# Shaping a Minibinder for a Molybdopterin Synthase Sulfur Carrier

The target is the molybdopterin synthase sulfur carrier subunit from a Calditrichota bacterium, or possibly one domain of it: MKSEIQPQTASGAVDREGITVQVRLFAMCREAAGTDALSLTLPEGATGEVFWQALIAQCPALAPFRKDSRLAVNRTYVHGEVTLKNGDEVTLIPPVSGG

The starting design is an 86-residue minibinder: SSSSSTAEYVEDLISYIREIIEDVKKMEGEEEKKHAREILEELIEILVHFFKRGLISKEVMEEIIDELSDVLPPETIKKVKEAINS

Structure prediction before any mutation:
């Protein structure tokens, strides 16, 4: 019980060179990933391409959504490339017009 | 089973739409509002799809449309109303 609090902190897991974003998933993305949310560690300055590479590395089941999904960062639609920041919420918006 | 999973998606969608509506009301920049409205319009297409399949009640759909009218142009609202009444 108590030893789990030992300090992954002490292993030098610092965010000096990385950021953490929260990924919101619902619908088919949630089903494919097996979770409605996950945390993703990215390098500072990460953009959408780096985000997708890291997301798919962590959760390969999400790879099919990369081509046609859009991203909303902090509940604002991203036009063009945006630089992600520590603590950002990224929501995957899967395509709707296929059907 | 899959209808239960679909009901959860509809609930998530409605909740997210409502959160975005509240965010738009607080936005000060026109470019931010434009981008948020584009997201809302895409999500509304999904909402109409599920409404036409009987997965959203008329009462709930009308409530959401009233909320959307606070932040979307009247011509967009008219199109949504026409789509659900067809």
């Amino acid at each position: 019980m108590k030893s789990e609090i030992q300090p992954q902190t002490a292993s030098g897991a610092v965010d000096r060179e990385g950021i953490t974003v929260q990924v919101r998933l619902f619908a088919m993305c949630r089903e494919a990933a097996g979770t409605d949310a996950l945390s993703l560690t990215l390098p500072e300055g990460a953009t959408g391409e780096v985000f997708w590479q890291a997301l798919i590395a962590q959760c390969p089941a999400l790879a099919p959504f990369r081509k046609d999904s859009r991203l909303a960062v902090n509940r604002t639609y991203v036009h063009g490339e945006v630089t992600l920041k520590n603590g950002d919420e990224v929501t995957l918006i899967p395509p709707v017009s296929g059907g | 089973s899959s209808s239960s999973s679909t009901a959860e998606y509809v609930e998530d969608l409605i909740s997210y739409i409502r959160e975005i509506i509240e965010d738009v009301k607080k936005m000060e920049g026109e470019e931010e509002k434009k981008h948020a409205r584009e997201i809302l319009e895409e999500l509304i297409e999904i909402l109409v799809h599920f409404f036409k399949r009987g997965l959203i009640s008329k009462e709930v759909m009308e409530e959401i449309i009233d909320e959307l009218s606070d932040v979307l142009p009247p011509e967009t609202i008219k199109k949504v109303k026409e789509a659900i009444n067809s």

The site combines exposed hydrophobic and aromatic target residues (Phe26, Tyr77, Ile93, Val96) with arginines (Arg24, Arg30, Arg70, Arg75) and acids (Glu31, Asp36, Glu89). Every verdict on binding, like every structure here, comes from computation rather than measurement. All mutations are in the binder, and each mutant is built on and compared with the current lead, the best design so far.

## The two binder helices

What does Asp12Glu/Asp23Leu do in helix 1?

Result: The mutant is predicted to bind worse, so the starting design remains the current lead. One acid is lengthened and another becomes hydrophobic, but neither design can be placed reliably on the target, so contacts offer no explanation.

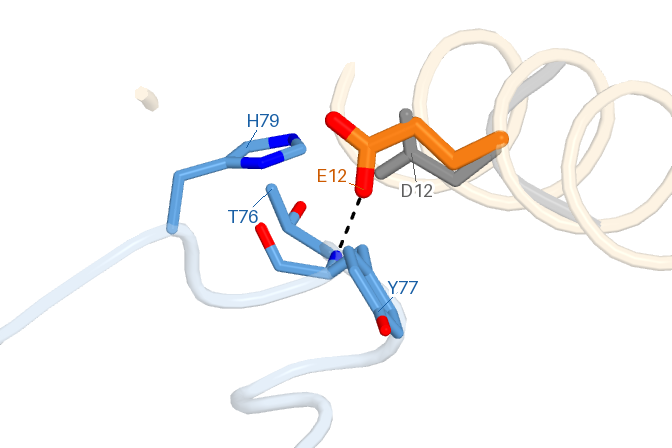
Asp12Glu near target Thr76, Tyr77 and His79, with the old binder laid onto the new pose; close-ups show old side chains in gray, new ones in orange and target residues in blue. Throughout, dashed lines are the polar contacts of just the one model drawn; the text counts only contacts that most of the models share.

How does Glu42Asp/His49Thr fare in helix 2?

Result: Predicted affinity rises, and this becomes the current lead. A defined binding mode appears, in which Asp42 forms a salt bridge with target Arg70 and both hydrogen-bonds to and rests against target Tyr77. Thr49 only grazes target Val96. Asp42 looks the likelier contributor, but the two are not tested separately.

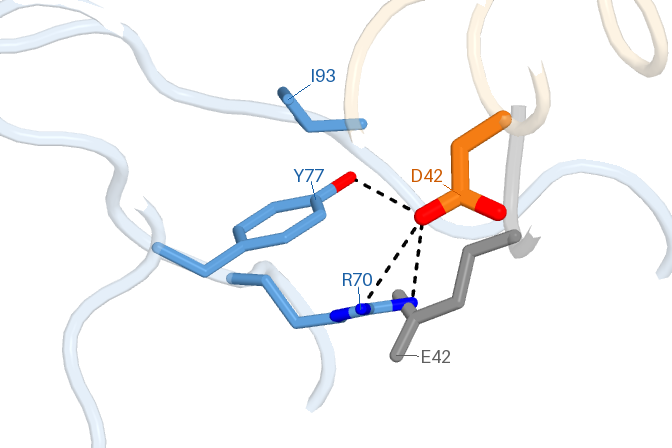
Glu42Asp with target Arg70, Tyr77 and Ile93.

What follows from Glu45Leu/Phe50Tyr, on the same helix?

Result: The pair is predicted to be beneficial and is kept. Leu45 lies against target Val96, as the glutamate does, and a hydrocarbon plausibly suits that nonpolar neighbour better than a charge. Tyr50 makes lighter contact with target Ala27 than phenylalanine does.

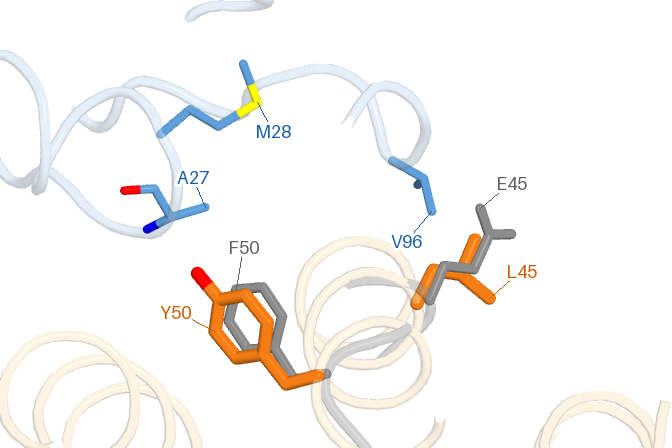
Phe50Tyr and Glu45Leu with target Ala27, Met28 and Val96.

## Around target Phe26 and Arg30

What happens with Tyr9His/Asp12Arg/Tyr16Phe/Arg53Asn?

Result: Predicted affinity falls sharply, and the mutant is dropped. Phe16 keeps the ring's packing against target Arg24, Phe26, Arg75 and Thr91, but loses the hydrogen bonds to target Arg75, Glu89 and Thr91. Position 12 switches its salt bridge from target Arg30 to target Asp36. His9 exchanges contact with target Glu31 for target Phe26 and the Ala27 backbone, while position 53 has no lasting contact either way. The missing Tyr16 hydroxyl is one suspect among several.

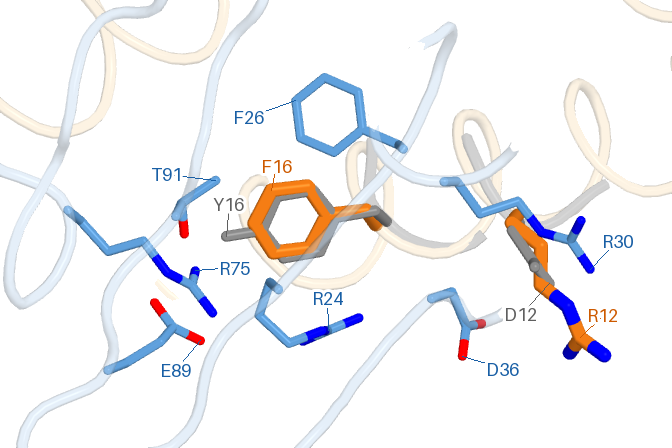
Tyr16Phe and Asp12Arg with target Arg24, Phe26, Arg30, Asp36, Arg75, Glu89 and Thr91.

And Tyr9Ala on its own?

Result: It is expected to enhance affinity and joins the current lead. The tyrosine lies against target Arg30 and Glu31, whereas alanine touches just Glu31, which gains a hydrogen bond from binder Tyr50. Removing one ring may let a ring on the other helix reach its partner.

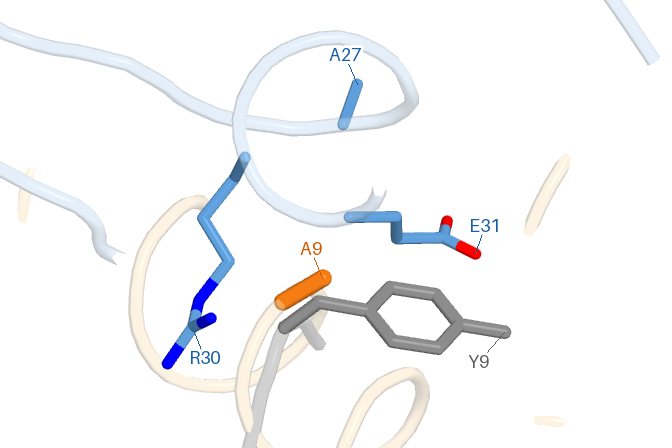
Tyr9Ala with target Ala27, Arg30 and Glu31.

## From target Arg75 to Val96

Where does Tyr16His/His35Arg/Ala36Glu/Thr49Trp take the design?

Result: It is predicted to bind far worse and is set aside. No dependable binding mode remains. Histidine may be too short to reproduce the hydrogen bonds of Tyr16, but positions 35, 36 and 49, previously beside target Thr76, Arg75 and Val96, also change in charge or bulk.

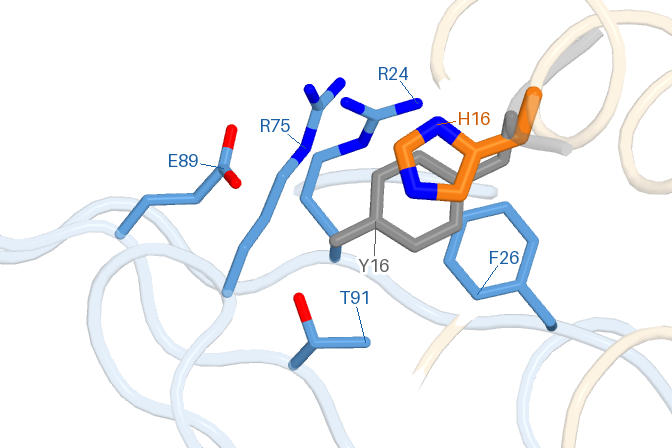
Tyr16His with target Arg24, Phe26, Arg75, Glu89 and Thr91.

What about Asp23Glu/Leu45Ile?

Result: The pair is predicted to be deleterious and is not kept. Glu23 retains the salt bridge to target Arg75, and Ile45 still meets target Val96. The losses lie elsewhere, as Ala9 leaves target Glu31 and Tyr50 leaves target Ala27. Even conservative changes may shift how the helices sit.

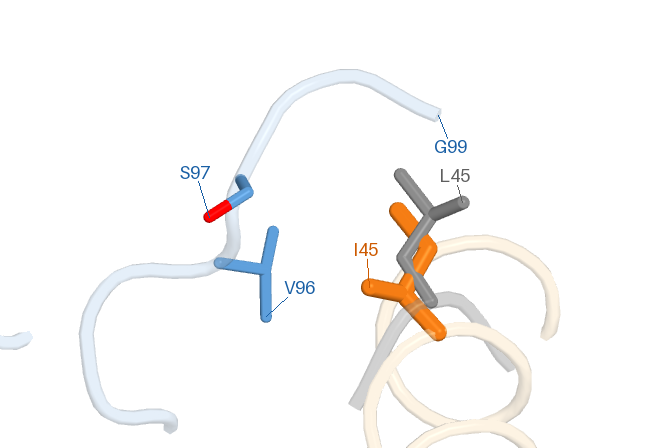
Leu45Ile with target Val96, Ser97 and Gly99.

How does the interface respond to Tyr16Arg/Glu19Tyr/Leu45Phe/Tyr50Leu?

Result: Predicted affinity falls steeply, and the current lead stands. The mutant's placement is uncertain. In the current lead, Glu19 pairs with target Arg24 and Arg75, so removing that acid while putting Arg16 beside the same arginines probably turns attraction into repulsion. Leu50 also lacks a hydroxyl for target Glu31.

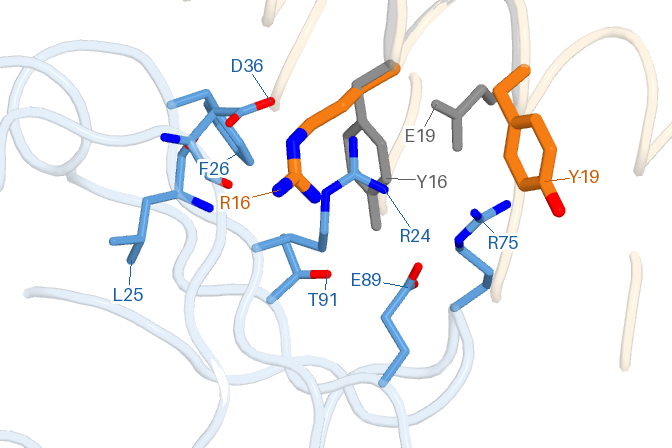
Tyr16Arg and Glu19Tyr, laid onto the earlier design's pose, near target Arg24, Phe26, Arg75 and Glu89.

What is the effect of Leu13Phe/Glu19Asp?

Result: It is expected to reduce affinity greatly and is discarded. Phe13 contacts target Phe26, as leucine does. Asp19 still touches target Arg75 but loses the salt bridges to it and to target Arg24, suggesting that reach matters as well as charge. Tyr16 also loses its hydrogen bond to target Arg75, and the bulkier Phe13 may share the blame.

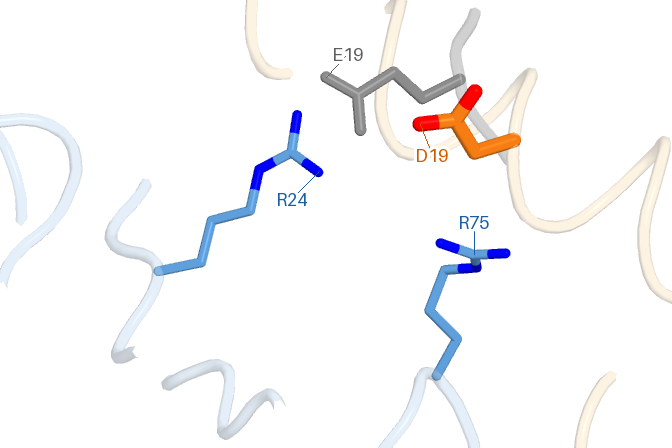
Glu19Asp with target Arg24 and Arg75.

What comes of Asp12Tyr/Asp23Thr/Leu43Ile/Leu45Phe?

Result: The set is predicted to be strongly deleterious and is left behind. The binder has no well-defined position, and the acids that pair with target Arg30 and Arg75 from positions 12 and 23 are gone. Reshaping Leu43, which sits against target Phe26 and Ile93, or enlarging position 45 could add to the cost.

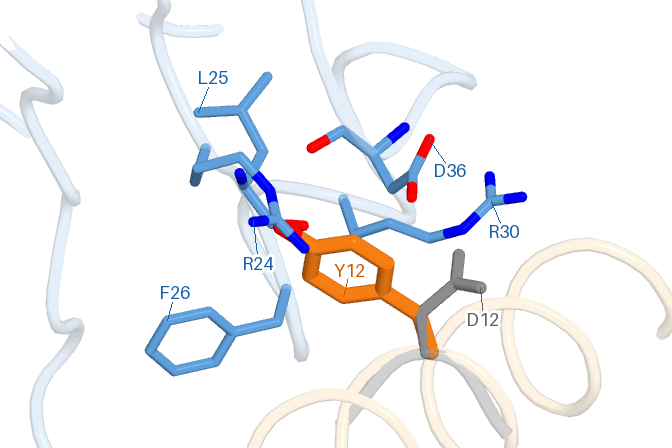
Asp12Tyr, laid onto the earlier design's pose, near target Phe26, Arg30 and Asp36.

## The target's Asn74–Tyr77 loop and the charged rim

What does Ser5Lys/Ala36Arg/Ile39Val/Ile46Gln do?

Result: The mutant is predicted to bind better and becomes the current lead. Where alanine merely brushes target Arg75, Arg36 lies along it and hydrogen-bonds to target Thr76 and the backbone of target Asn74. Gln46 keeps isoleucine's contact with target Val96, reaches target Ala27 and hydrogen-bonds to the backbone of target Pro94.

The smaller Val39 keeps target Thr76 and Tyr77 but gives up target Ala72, Arg75 and Ile93, and Lys5 has no persistent partner. Arginine and glutamine can both donate hydrogen bonds to exposed backbone carbonyls, which may outweigh the lost packing, though no single mutation can be credited.

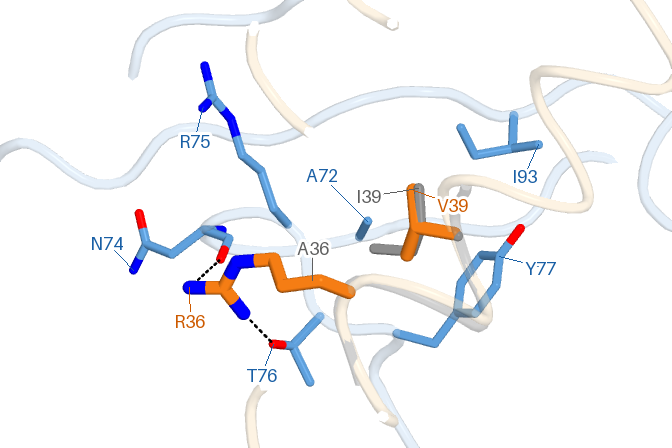
Ile39Val and Ala36Arg with target Ala72, Asn74, Arg75, Thr76, Tyr77 and Ile93.

What if Glu8Arg reverses a charge on helix 1?

Result: It is predicted to be about neutral, and Glu8 stays. A salt bridge with target Arg30 gives way to two neighbouring positive charges. The contacts do not explain this tolerance; perhaps the bridge is exposed to water and contributes little.

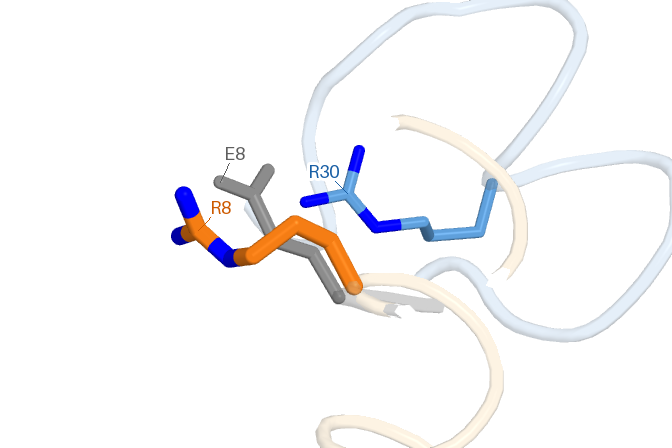
Glu8Arg with target Arg30.

How does Tyr16Gln fare alone?

Result: Predicted affinity falls a long way, so Tyr16 is retained. No reliable binding mode survives. Glutamine can form hydrogen bonds, but has no ring to lay against target Arg24, Phe26, Arg75 and Thr91, and may not reach target Glu89. Here the loss belongs to position 16 alone.

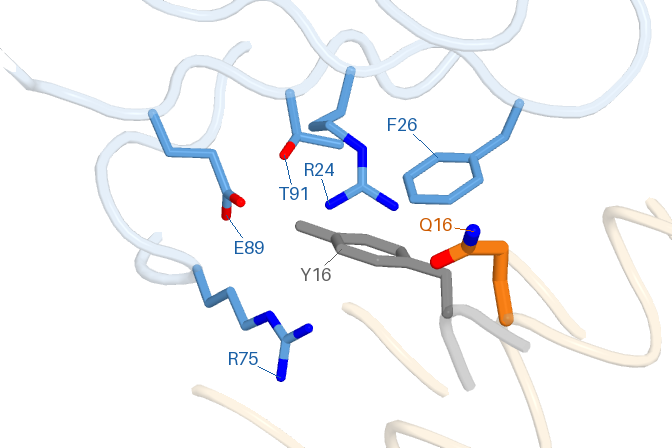
Tyr16Gln with target Arg24, Phe26, Arg75, Glu89 and Thr91.

And Tyr50Phe, over on helix 2?

Result: This reversion is expected to reduce affinity and is not adopted. The ring still meets target Ala27, but its packing and hydrogen bond with target Glu31 disappear. Since only the hydroxyl is removed, that polar contact is the likely reason.

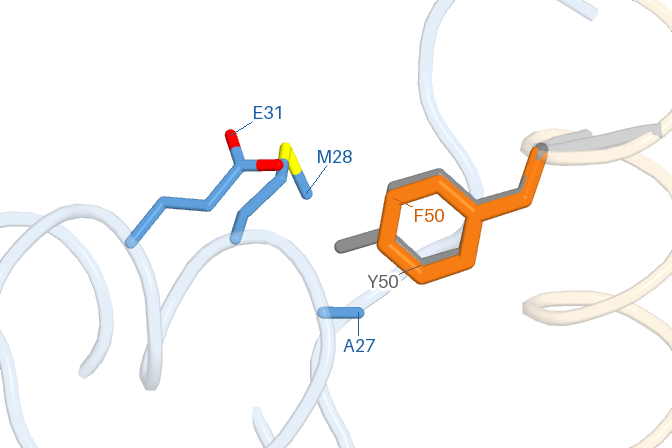
Tyr50Phe with target Ala27, Met28 and Glu31.

## Across the binding face

What happens under Asp12Thr/Leu13Lys/Arg36Met/Val39Ser?

Result: The mutant is predicted to bind much worse and is rejected. It cannot be positioned with confidence. Lysine and serine replace nonpolar residues that cover target Phe26 and Tyr77, while Thr12 lacks the charge for target Arg30 and Met36 lacks the donors for target Asn74 and Thr76. Any of these could matter.

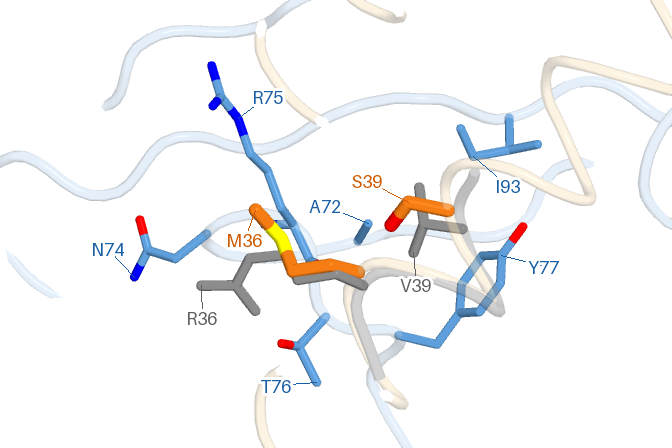
Val39Ser and Arg36Met, laid onto the earlier design's pose, near target Asn74, Arg75, Thr76 and Tyr77.

What does Ile20Gly do within helix 1?

Result: It is predicted to be highly deleterious, and Ile20 stays. Either residue only skims target Arg75, so direct contact explains little. Elsewhere, Asp12 loses its packing against target Phe26 and Asp36, and Glu19 loses its bridge to target Arg24. Glycine favors helices poorly and may loosen the one that presents these residues.

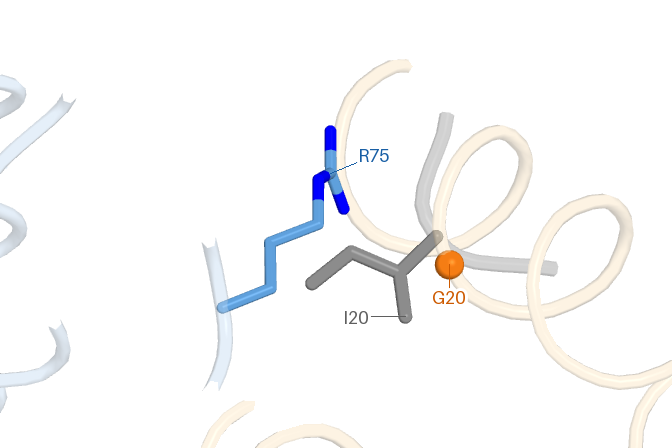
Ile20Gly with target Arg75.

How does Ala9Glu/His35Leu/Asp42Tyr/Leu43Tyr compare?

Result: Predicted affinity is essentially unchanged, and the current lead is kept. Tyr42 leaves target Arg70 and Tyr77 for target Ile93 and Pro94. Tyr43 moves from target Ile93 to target Phe26 and hydrogen-bonds to the target's Leu92 backbone. Leu35 adds packing and a backbone hydrogen bond with target Tyr77, and Glu9 stays against target Arg30. The gains may offset the losses, which include the Tyr16 hydrogen bond to target Glu89.

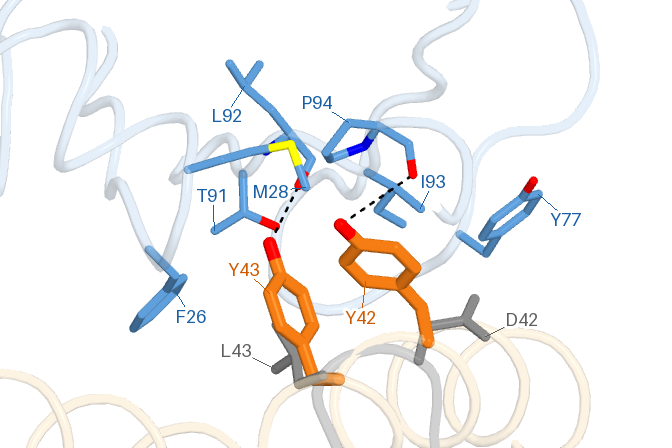
Asp42Tyr and Leu43Tyr with target Phe26, Tyr77, Leu92, Ile93 and Pro94.

## The whole interface

The best design carries Ser5Lys/Tyr9Ala/Ala36Arg/Ile39Val/Glu42Asp/Glu45Leu/Ile46Gln/His49Thr/Phe50Tyr. It is predicted to bind far better than the start, with a confidently modelled interface.

Its sequence is: SSSSKTAEAVEDLISYIREIIEDVKKMEGEEEKKHRREVLEDLILQLVTYFKRGLISKEVMEEIIDELSDVLPPETIKKVKEAINS

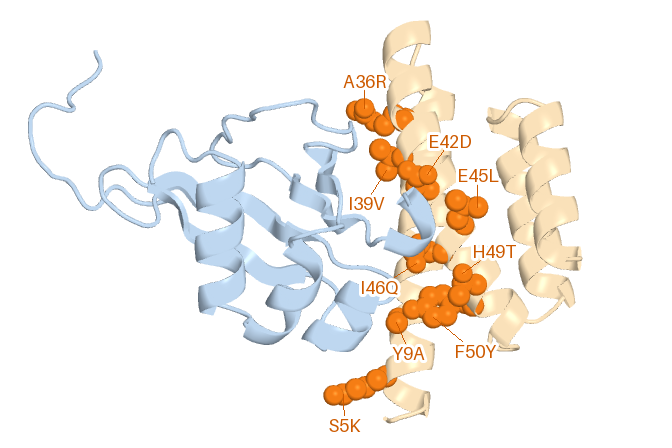
The final complex, with the target in pale blue, the binder in pale orange and side chains that differ from the start as orange spheres.

What, then, does this target want? On helix 1, the predictions favor Tyr16, with its ring against target Phe26 and its hydroxyl toward target Glu89 and Thr91, supported by nonpolar Leu13 and Ile20. Asp12, Glu19 and Asp23 match the target's arginines, and alanine is preferred to tyrosine at position 9.

On helix 2, they favor the Tyr50 hydroxyl for target Glu31. Less certainly, because they arrive in groups, they favor hydrogen-bond donors at 36 and 46 for the target backbone, aliphatic side chains at 39 and 45, and Asp42 for target Arg70, although tyrosines at 42 and 43 are tolerated in one combination.

The predictions argue against replacing Tyr16 or placing glycine at 20, and mutants that remove or resize the acids at 12, 19 or 23 all fare worse, though always alongside other mutations.